# Designing an antibody against a RelE/ParE family toxin

The starting design is an antibody Fv, paired heavy and light variable domains, set against a type II toxin-antitoxin system RelE/ParE family toxin from Bacillaceae. All structures and outcomes here are computed, not measured in a laboratory.

Target sequence: MAKKLFKLPFTQHVVHTQEVDDELSTITSKDSQNDFAEIIKDLDDFGTDMDFHRSKKQIKSLREGWWEIRVKQGGVYWRILFRKISRKKHPAEYGLVYMFRKKQNQITQKEWNKANKIAKREGWL

Starting design: VH: EVKLLESGPGLVAPSESLSITCTISGFSLTEYVVSWIRQPPGKGLEWLGVILPSSFKYFNSLFKSRLSITRDNSKSQVFLEMDSLQTDDTAMYYCAKLNEDDVMMYWGQGTSVTVSS VL: EIVMTQSPKFMSTSIGDRVNITCKATQNVENAVTWYQQKPGQSPQALIFLASTRATGVPARFTGSGSGTDFTLTINNVKSEDLADYFCLQNYGVNPTFGSGTKLEIK

The predicted pose of the binder on its target:
């Protein structure tokens, strides 16, 4: 079953999946909500321009065309795995695939498996 | 027909809290974004924040420490709360529905709030 | 924060005139500018969005132009019902911001 795509209001280049939308809805702290919105907006404005992102260290290139957004708020480490979207059927340039709380130093195979399943469903691999 | 209607206290003492209810009809809060805006007397408009269909929220950074937005889908209502009011928080307060282009296309009539002792 | 500098603050004009109202953004906002009209005692109403697209029901005498940092609302053949405050808004950033407004009076 195809999932609906979402975006934050006042953005032009970033969409996100139902899974990311569900996880964002669990964020209740006002500071956390604004931090996530600002980081997603920075991606929307500047894409993966590492000259912009270098000093803030908010995004990182990973393996096989994967990227991550990194957020620390209230002692919790969050990750959003995302991909550059190159298909003409997707007017947005970036797709946020999977959001999770990081519990280990590395992204686990379970987290990779879930991200790959979601990205494959959306045709973003 | 899309409609929004704000209801608030009218007069609030300084340092107290403000609570405004936006009652909507003609659309679903689980499908469309609602935005809050205010207008001090004789001045321009200030965007306050949004609530998304998912219940995700974000706020104007100037006001975020004092703002809360909640909703009750079963009552078709969105709530704005603002703490620690001062006289310069006197304004007309509006709720609005965004369209698919992020335009605040449908506005309520507004509710006037005066902060005075 | 993206600042929208709107001018003029006040304009008095005659029926039939052509009026230009400008907004300048402190950074590139692409075409993410909306123009609002607020008649006395009313809530704002969208006139133009995406810099140049008229909202449904808006007369053709209202036009919008510009991109990037410089934007103009033009009112051709001004009518008495155009007495209002006019505001630009950028919705490019997470924090949308309004211009300070232009009060249009009709002589």
């Amino acid at each position: 079953m195809a999932k609906k795509l979402f975006k934050l209001p006042f953005t032009q280049h970033v969409v996100h999946t139902q899974e990311v939308d569900d996880e964002l809805s669990t964020i209740t702290s006002k500071d956390s909500q604004n931090d996530f919105a600002e980081i997603i907006k920075d991606l929307d404005d500047f894409g993966t321009d590492m000259d912009f992102h270098r000093s803030k260290k908010q995004i990182k290139s990973l393996r096989e065309g994967w990227w991550e957004i990194r957020v620390k708020q209230g002692g919790v480490y969050w990750r959003i795995l995302f991909r550059k979207i190159s298909r003409k059927k997707h007017p947005a340039e970036y797709g946020l695939v999977y959001m999770f709380r990081k519990k280990q130093n590395q992204i686990t195979q379970k987290e990779w498996n879930k991200a790959n399943k979601i990205a494959k469903r959306e045709g973003w691999l | 027909e899309v409609k929004l209607l704000e209801s608030g206290p009218g007069l609030v003492a300084p340092s107290e809290s403000l609570s405004i209810t936006c009652t909507i009809s003609g659309f679903s809060l689980t499908e469309y974004v609602v935005s809050w805006i205010r207008q001090p007397p004789g001045k321009g408009l200030e965007w306050l924040g949004v609530i998304l269909p998912s219940s995700f929220k974000y706020f104007n950074s100037l006001f975020k420490s004092r703002l809360s937005i909640t909703r009750d889908n079963s009552k078709s209502q969105v709530f704005l709360e603002m703490d620690s009011l001062q006289t310069d928080d006197t304004a007309m307060y509006y709720c609005a529905k965004l369209n698919e282009d992020d335009v605040m296309m449908y506005w309520g009539q507004g509710t006037s709030v005066t902060v005075s002792s | 924060e993206i600042v929208m500098t709107q001018s003029p603050k006040f304009m008095s004009t005659s029926i039939g005139d052509r009026v230009n109202i400008t907004c300048k953004a402190t950074q590139n906002v692409e075409n993410a500018v909306t123009w609002y009209q607020q008649k006395p005692g009313q809530s704002p109403q969208a006139l133009i969005f995406l810099a140049s697209t008229r909202a449904t029901g808006v007369p053709a005498r209202f036009t919008g132009s510009g991109s990037g940092t410089d934007f103009t609302l033009t009112i051709n053949n001004v009518k008495s019902e155009d007495l209002a405050d006019y505001f630009c808004l950028q919705n490019y950033g997470v924090n949308p911001t309004f211009g300070s407004g232009t009060k249009l009076e009709i002589k």

Numbering is sequential along each chain, not by an antibody scheme. Residues marked heavy or light belong to the binder.

The Fv surrounds a target loop. Heavy V33, L52, Y58 and L98 pack on target P9, while heavy W47, L98 and light P96 meet target F10. Heavy CDR-H2 and nearby framework lie against helical target residues, including L24, K30 and N34, and light CDR-L3 reaches target K41 and D45. Each mutant is compared with the baseline, the best design so far.

## 1. Light G93F

Light G93, in CDR-L3, only grazes target F10 and K41. Following G93F, how does binding compare with the baseline?

Prediction: It is comparable. The new ring packs on target D45, and light Y92 reaches target Q12. An aromatic ring may gain little against a carboxylate. The baseline stays.

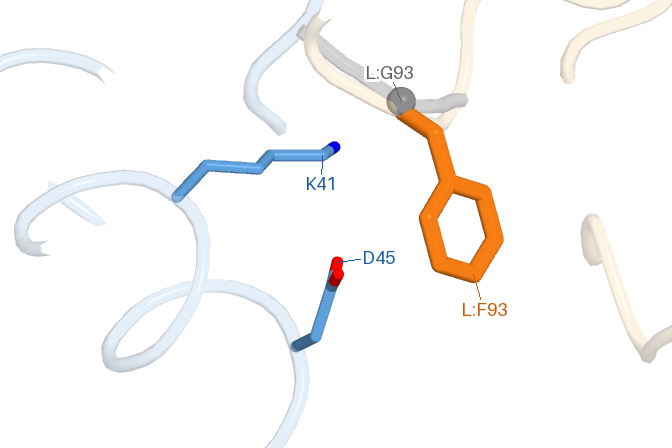
Light G93F near target K41 and D45, with the old side chain gray, the new one orange and target residues blue. Throughout, dashed lines are the polar contacts of just the one model drawn; the text counts only contacts that most of the models share.

## 2. Heavy D102E + light G93T

Heavy D102, in CDR-H3, forms a salt bridge with target K7, packs on target P9 and F10, and hydrogen-bonds to the latter's backbone. Light G93 makes little contact. Is the interaction likely to be reinforced by D102E + G93T?

Prediction: No, it is likely undermined. Heavy E102 keeps the same contacts and light T93 packs on target K41, but heavy L98 leaves target P9. Neither substitution can be blamed individually, and both are dropped.

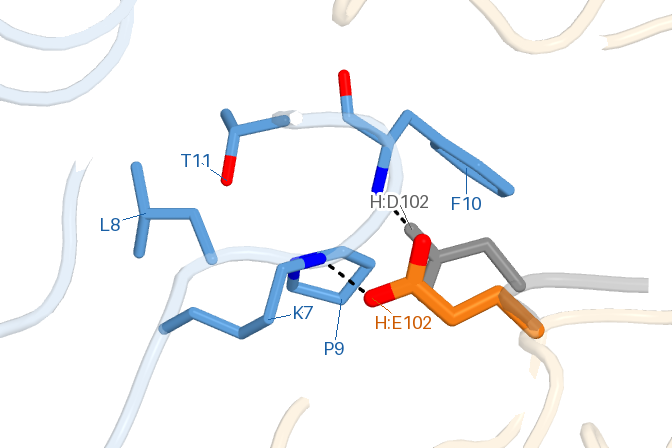
Heavy D102E beside target K7, P9 and F10.

## 3. Heavy K57A

Heavy K57, in CDR-H2, merely brushes target Q33. Does K57A affect how the antibody binds?

Prediction: It seems to, and binding improves. Alanine makes no more contact, but heavy V50 now packs on target P9. Removing a long, charged side chain may help the loop settle. This mutant becomes the baseline.

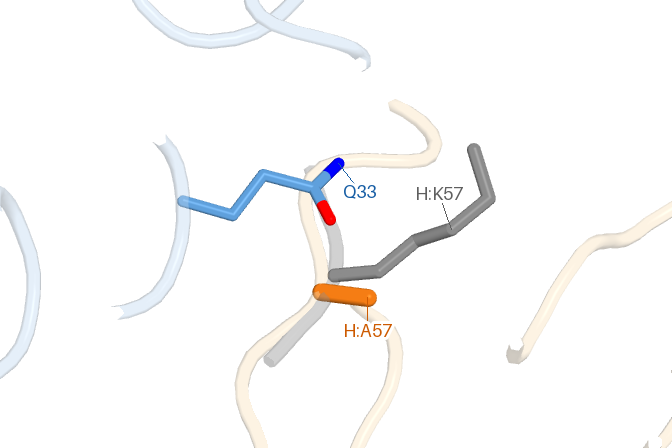
Heavy K57A near target Q33.

## 4. Light Y92H

In the current baseline, light Y92 of CDR-L3 only skims target F10, Q12, D44 and D45. True or false: with Y92H, the antibody no longer binds as well?

Prediction: False; it binds better. Histidine hydrogen-bonds to and packs on target D45, although heavy F56 loses touch with target F36. The smaller polar ring plausibly suits this acidic patch. Y92H is carried forward.

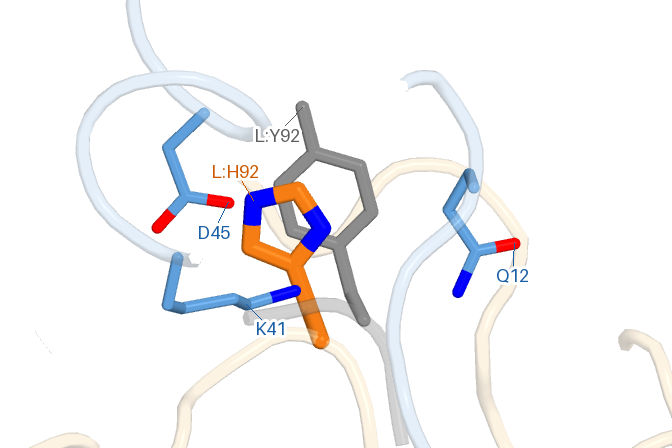
Light Y92H with target Q12, K41 and D45.

## 5. Heavy D102I

Heavy D102 still pairs with target K7 and contacts target P9 and F10. Might the D102I mutant be expected to bind more poorly?

Prediction: No; it should bind better. Isoleucine gives up those interactions and sits loosely by target F10, T11 and Q12. Heavy D101 gains a backbone hydrogen bond with target F10, and heavy K64 engages target K30 and D31, while light H92 loses its hydrogen bond to target D45. Removing a charge beside a hydrophobic patch may outweigh the lost salt bridge. D102I is kept.

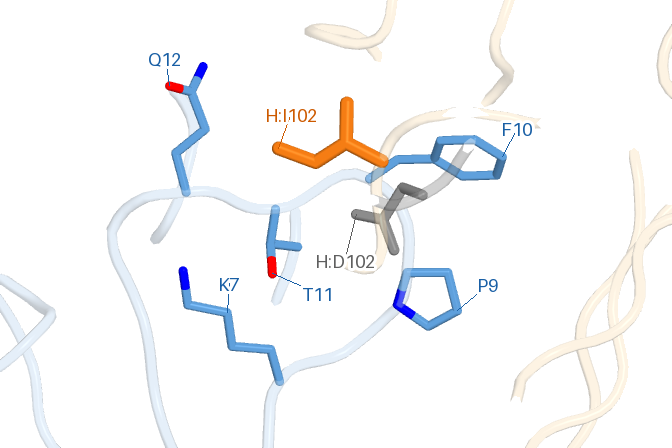
Heavy D102I beside the target loop from K7 to Q12.

## 6. Light H92Y

Light H92 now packs on target D45 and makes a backbone hydrogen bond to target K41. Does restoring tyrosine disrupt association with the target?

Prediction: Yes, association weakens. Tyrosine keeps both contacts and adds a hydrogen bond to the backbone of target D45, while heavy K64 comes off target K30. The local contacts do not explain the decline, but both directions of this swap favor histidine, which stays.

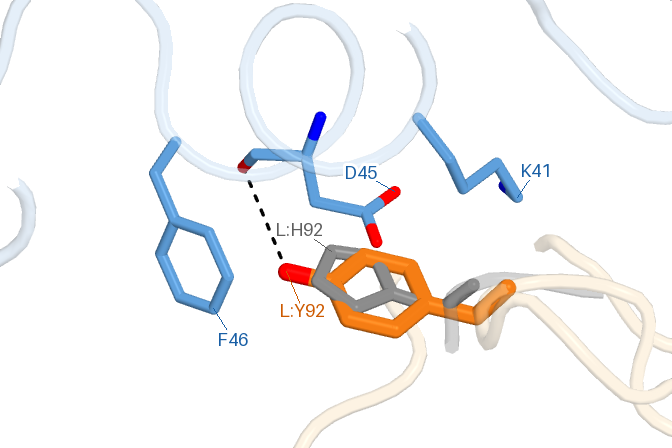
Light H92Y with target K41, D45 and F46.

## 7. Heavy F56I

Heavy F56, in CDR-H2, rests on target L24 and Q33. Following F56I, how does binding compare with the baseline?

Prediction: It is far worse. Isoleucine retains both partners and reaches target S25, but heavy Y58 shifts, losing its hydrogen bond to the backbone of target P9 and its packing on target N34. A branched side chain probably cannot replace the flat ring against these helices. Phenylalanine stays.

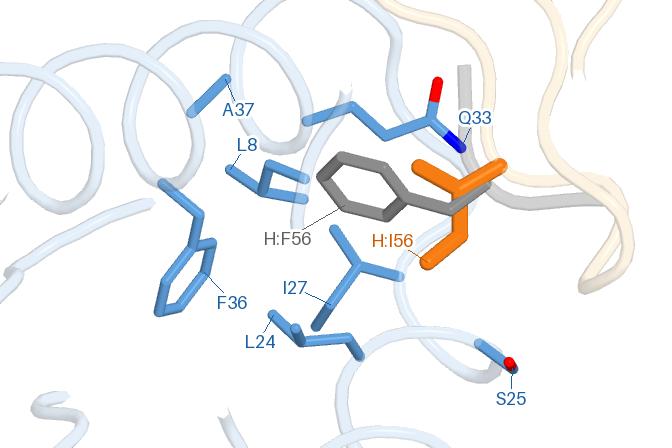
Heavy F56I among target L24, S25, Q33 and F36.

## 8. Heavy V33R

Heavy V33, in CDR-H1, packs on target P9. Is the interaction likely to be reinforced by V33R?

Prediction: No, it is likely undermined. Arginine keeps that packing and hydrogen-bonds to the backbone of target K7, while heavy K64 slips off target K30. A bulky positive group may be costly between a proline and a lysine. Valine is retained.

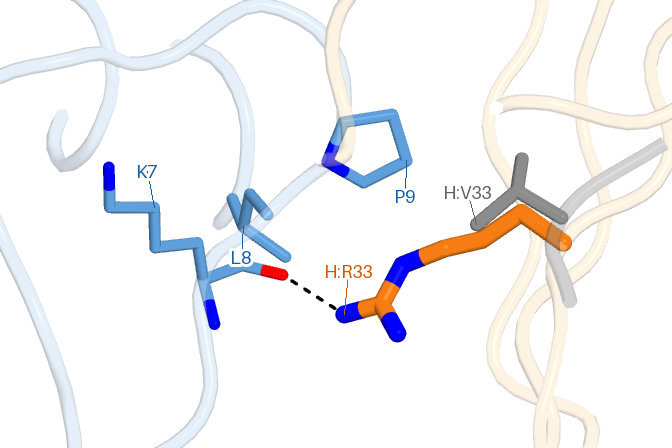
Heavy V33R beside target K7, L8 and P9.

## 9. Heavy F59M + heavy L98D

Heavy F59, in CDR-H2, packs on target K30 and makes a backbone hydrogen bond to target N34. Heavy L98, in CDR-H3, covers target P9 and F10. Does F59M + L98D affect binding?

Prediction: It seems to, and binding weakens greatly. The mutant cannot be placed reliably on the target, so its contacts are unknown. A carboxylate against hydrophobic residues is a plausible cause, but the pair does not isolate it. Both substitutions are discarded.

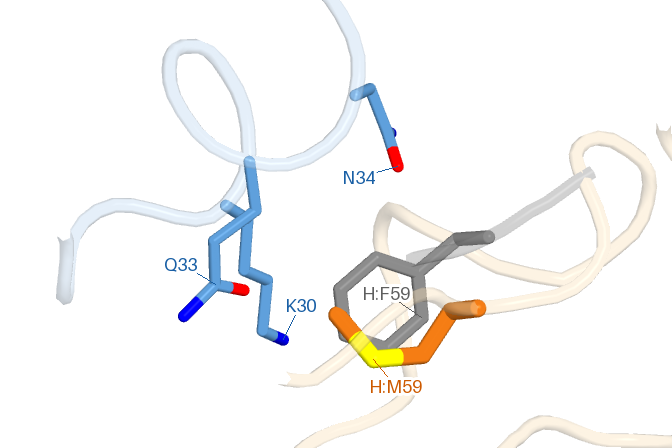
Heavy F59M with target K30, Q33 and N34.

## 10. Heavy F59S

Heavy F59 meets target K30 by packing and target N34 through its backbone. True or false: with F59S, the antibody no longer binds as well?

Prediction: False; it binds about as well. The backbone bond survives. Heavy S59 and K64 both lose hold of target K30, but heavy S65 gains a backbone hydrogen bond to it. The ring appears dispensable, and the baseline is unchanged.

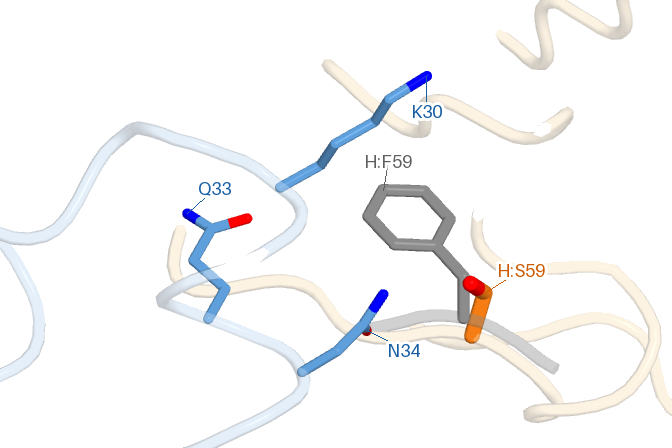
Heavy F59S near target K30, Q33 and N34.

## 11. Heavy A57P

Heavy A57 hardly reaches target Q33. Might the A57P mutant be expected to bind more poorly?

Prediction: Yes, poorer binding is expected, even though proline packs on target Q33. Its rigid backbone may strain the loop between heavy F56 and Y58, which both contact the target. Alanine stays.

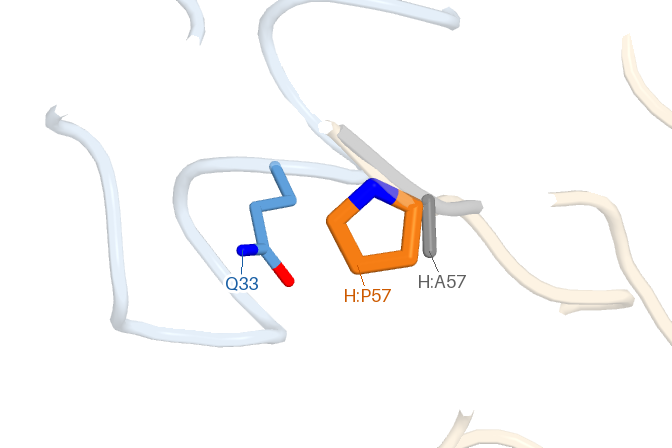
Heavy A57P next to target Q33.

## 12. Heavy F59Y

Heavy F59 lies against target K30, its backbone bonded to target N34. Does F59Y disrupt association?

Prediction: No, association is essentially unaffected. Tyrosine keeps both contacts, and its hydroxyl finds no target partner. As with serine, the backbone bond may be what matters. The baseline stands.

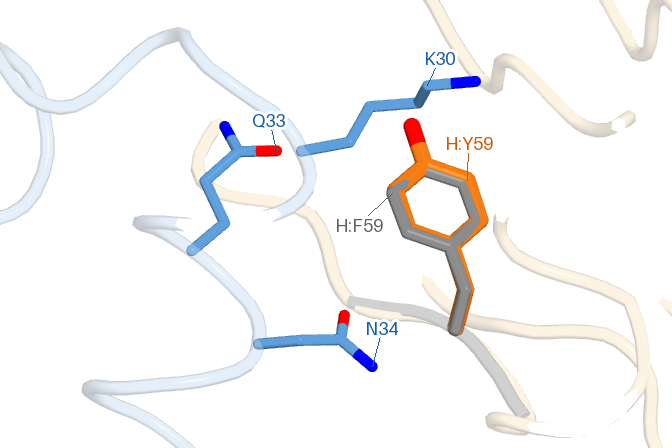
Heavy F59Y alongside target K30, Q33 and N34.

## 13. Light G93N

Light G93 now has only glancing contact with target K41 and D45. Following G93N, how does binding compare with the baseline?

Prediction: It is worse. Asparagine packs on target K41 and forms a backbone hydrogen bond with target F10. However, heavy Y58 leaves target N34, and heavy K64 leaves target K30 and D31. Since phenylalanine was tolerated, a shifted pose is a likelier cause than size alone. Glycine remains.

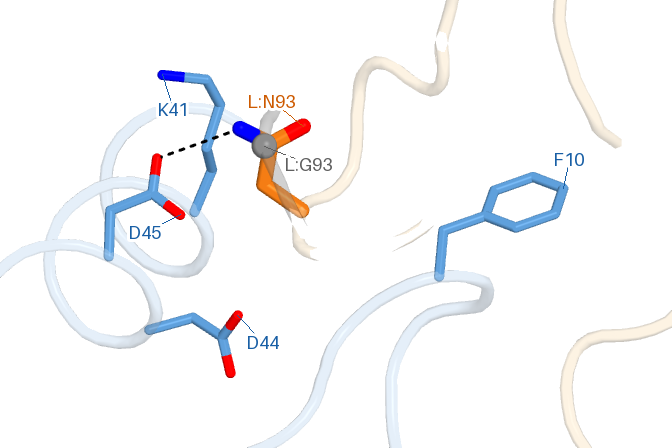
Light G93N with target F10, K41, D44 and D45, the old binder overlaid on the new pose.

## 14. Light E30D

Light E30, in CDR-L1, hydrogen-bonds to target H13. Is the interaction likely to be reinforced by E30D?

Prediction: No, it is likely left as is. The shorter aspartate makes no lasting target contact, suggesting that this hydrogen bond contributes little. The baseline keeps glutamate.

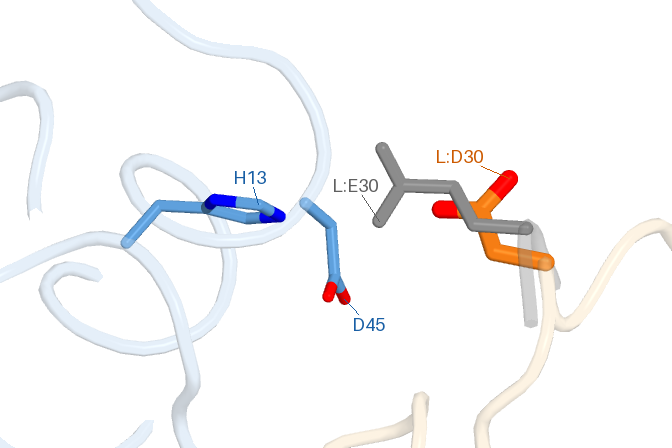
Light E30D with target H13 and D45.

## 15. Heavy F56L

Heavy F56 packs against target L24 and Q33. Does F56L affect binding?

Prediction: It seems to, and binding weakens sharply. Leucine keeps target Q33 but loses target L24, and heavy K64 comes off target K30. Together with the isoleucine result, this suggests that aromatic shape matters beyond hydrophobicity. F56L is dropped.

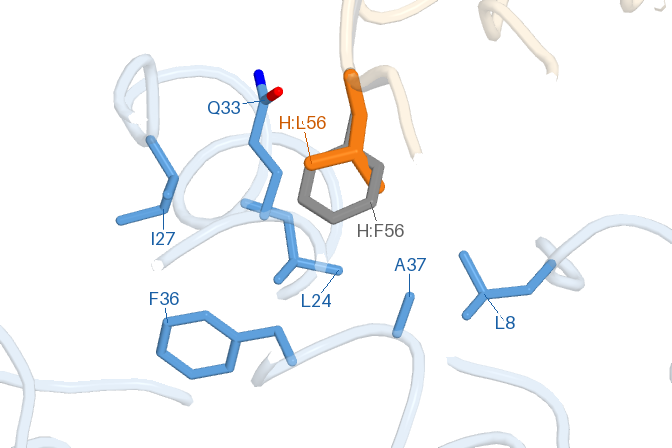
Heavy F56L among target L24, Q33 and F36.

## 16. Heavy S54N + heavy L98F

Heavy S54, in CDR-H2, scarcely touches target D21 and S25, while heavy L98 packs on target P9 and F10. True or false: with S54N + L98F, the antibody no longer binds as well?

Prediction: False; it binds better. Heavy N54 packs on both polar residues and hydrogen-bonds to the side chain and backbone of target D21. Heavy F98 keeps leucine's partners, heavy F56 regains target F36, and heavy I102 settles on target F10 and T11. Longer polar reach and fuller hydrophobic packing could each help, but their effects cannot be separated. Both are kept.

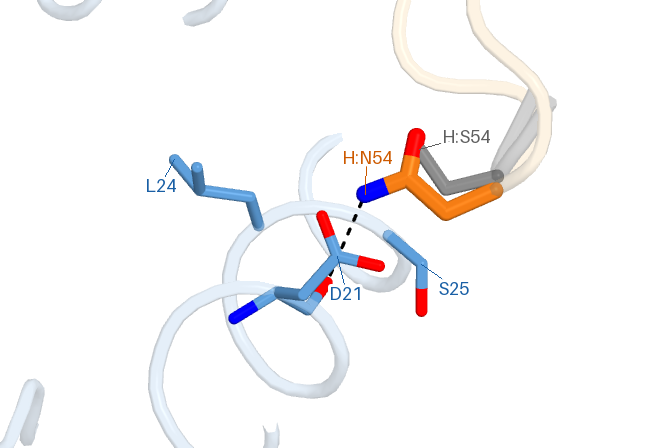
Heavy S54N beside target D21, L24 and S25.

## The resulting design

The best design combines heavy S54N + K57A + L98F + D102I with light Y92H. Its interface is confidently modelled, and it is predicted to bind far better than the start.

Final design: VH: EVKLLESGPGLVAPSESLSITCTISGFSLTEYVVSWIRQPPGKGLEWLGVILPNSFAYFNSLFKSRLSITRDNSKSQVFLEMDSLQTDDTAMYYCAKFNEDIVMMYWGQGTSVTVSS VL: EIVMTQSPKFMSTSIGDRVNITCKATQNVENAVTWYQQKPGQSPQALIFLASTRATGVPARFTGSGSGTDFTLTINNVKSEDLADYFCLQNHGVNPTFGSGTKLEIK

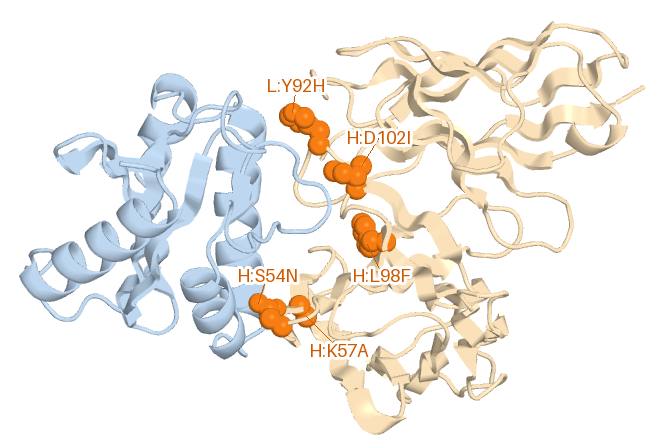
The whole final complex, with the target pale blue, the binder pale orange and side chains that differ from the start as orange spheres.

## What this target wants

The predictions favor a largely hydrophobic cradle for target P9 and F10, built from heavy V33, W47, V50, L52, Y58, F98, I102 and M104 with light P96. Isoleucine is preferred to aspartate at heavy 102, even at the price of a salt bridge.

Along the target helices, they favor aromatic heavy F56 against target L24, Q33 and F36, small alanine at heavy 57, and histidine at light 92 beside target D45. Polar heavy N54 appears to suit target D21, though it is supported only together with heavy F98. Heavy 59 tolerates serine or tyrosine, and light 30 tolerates aspartate.

The predictions argue against leucine or isoleucine at heavy 56, proline at heavy 57, arginine at heavy 33, asparagine at light 93 and, less certainly, aspartate at heavy 98. A new local contact is not enough: several mutants gain one and still have poorer predicted binding.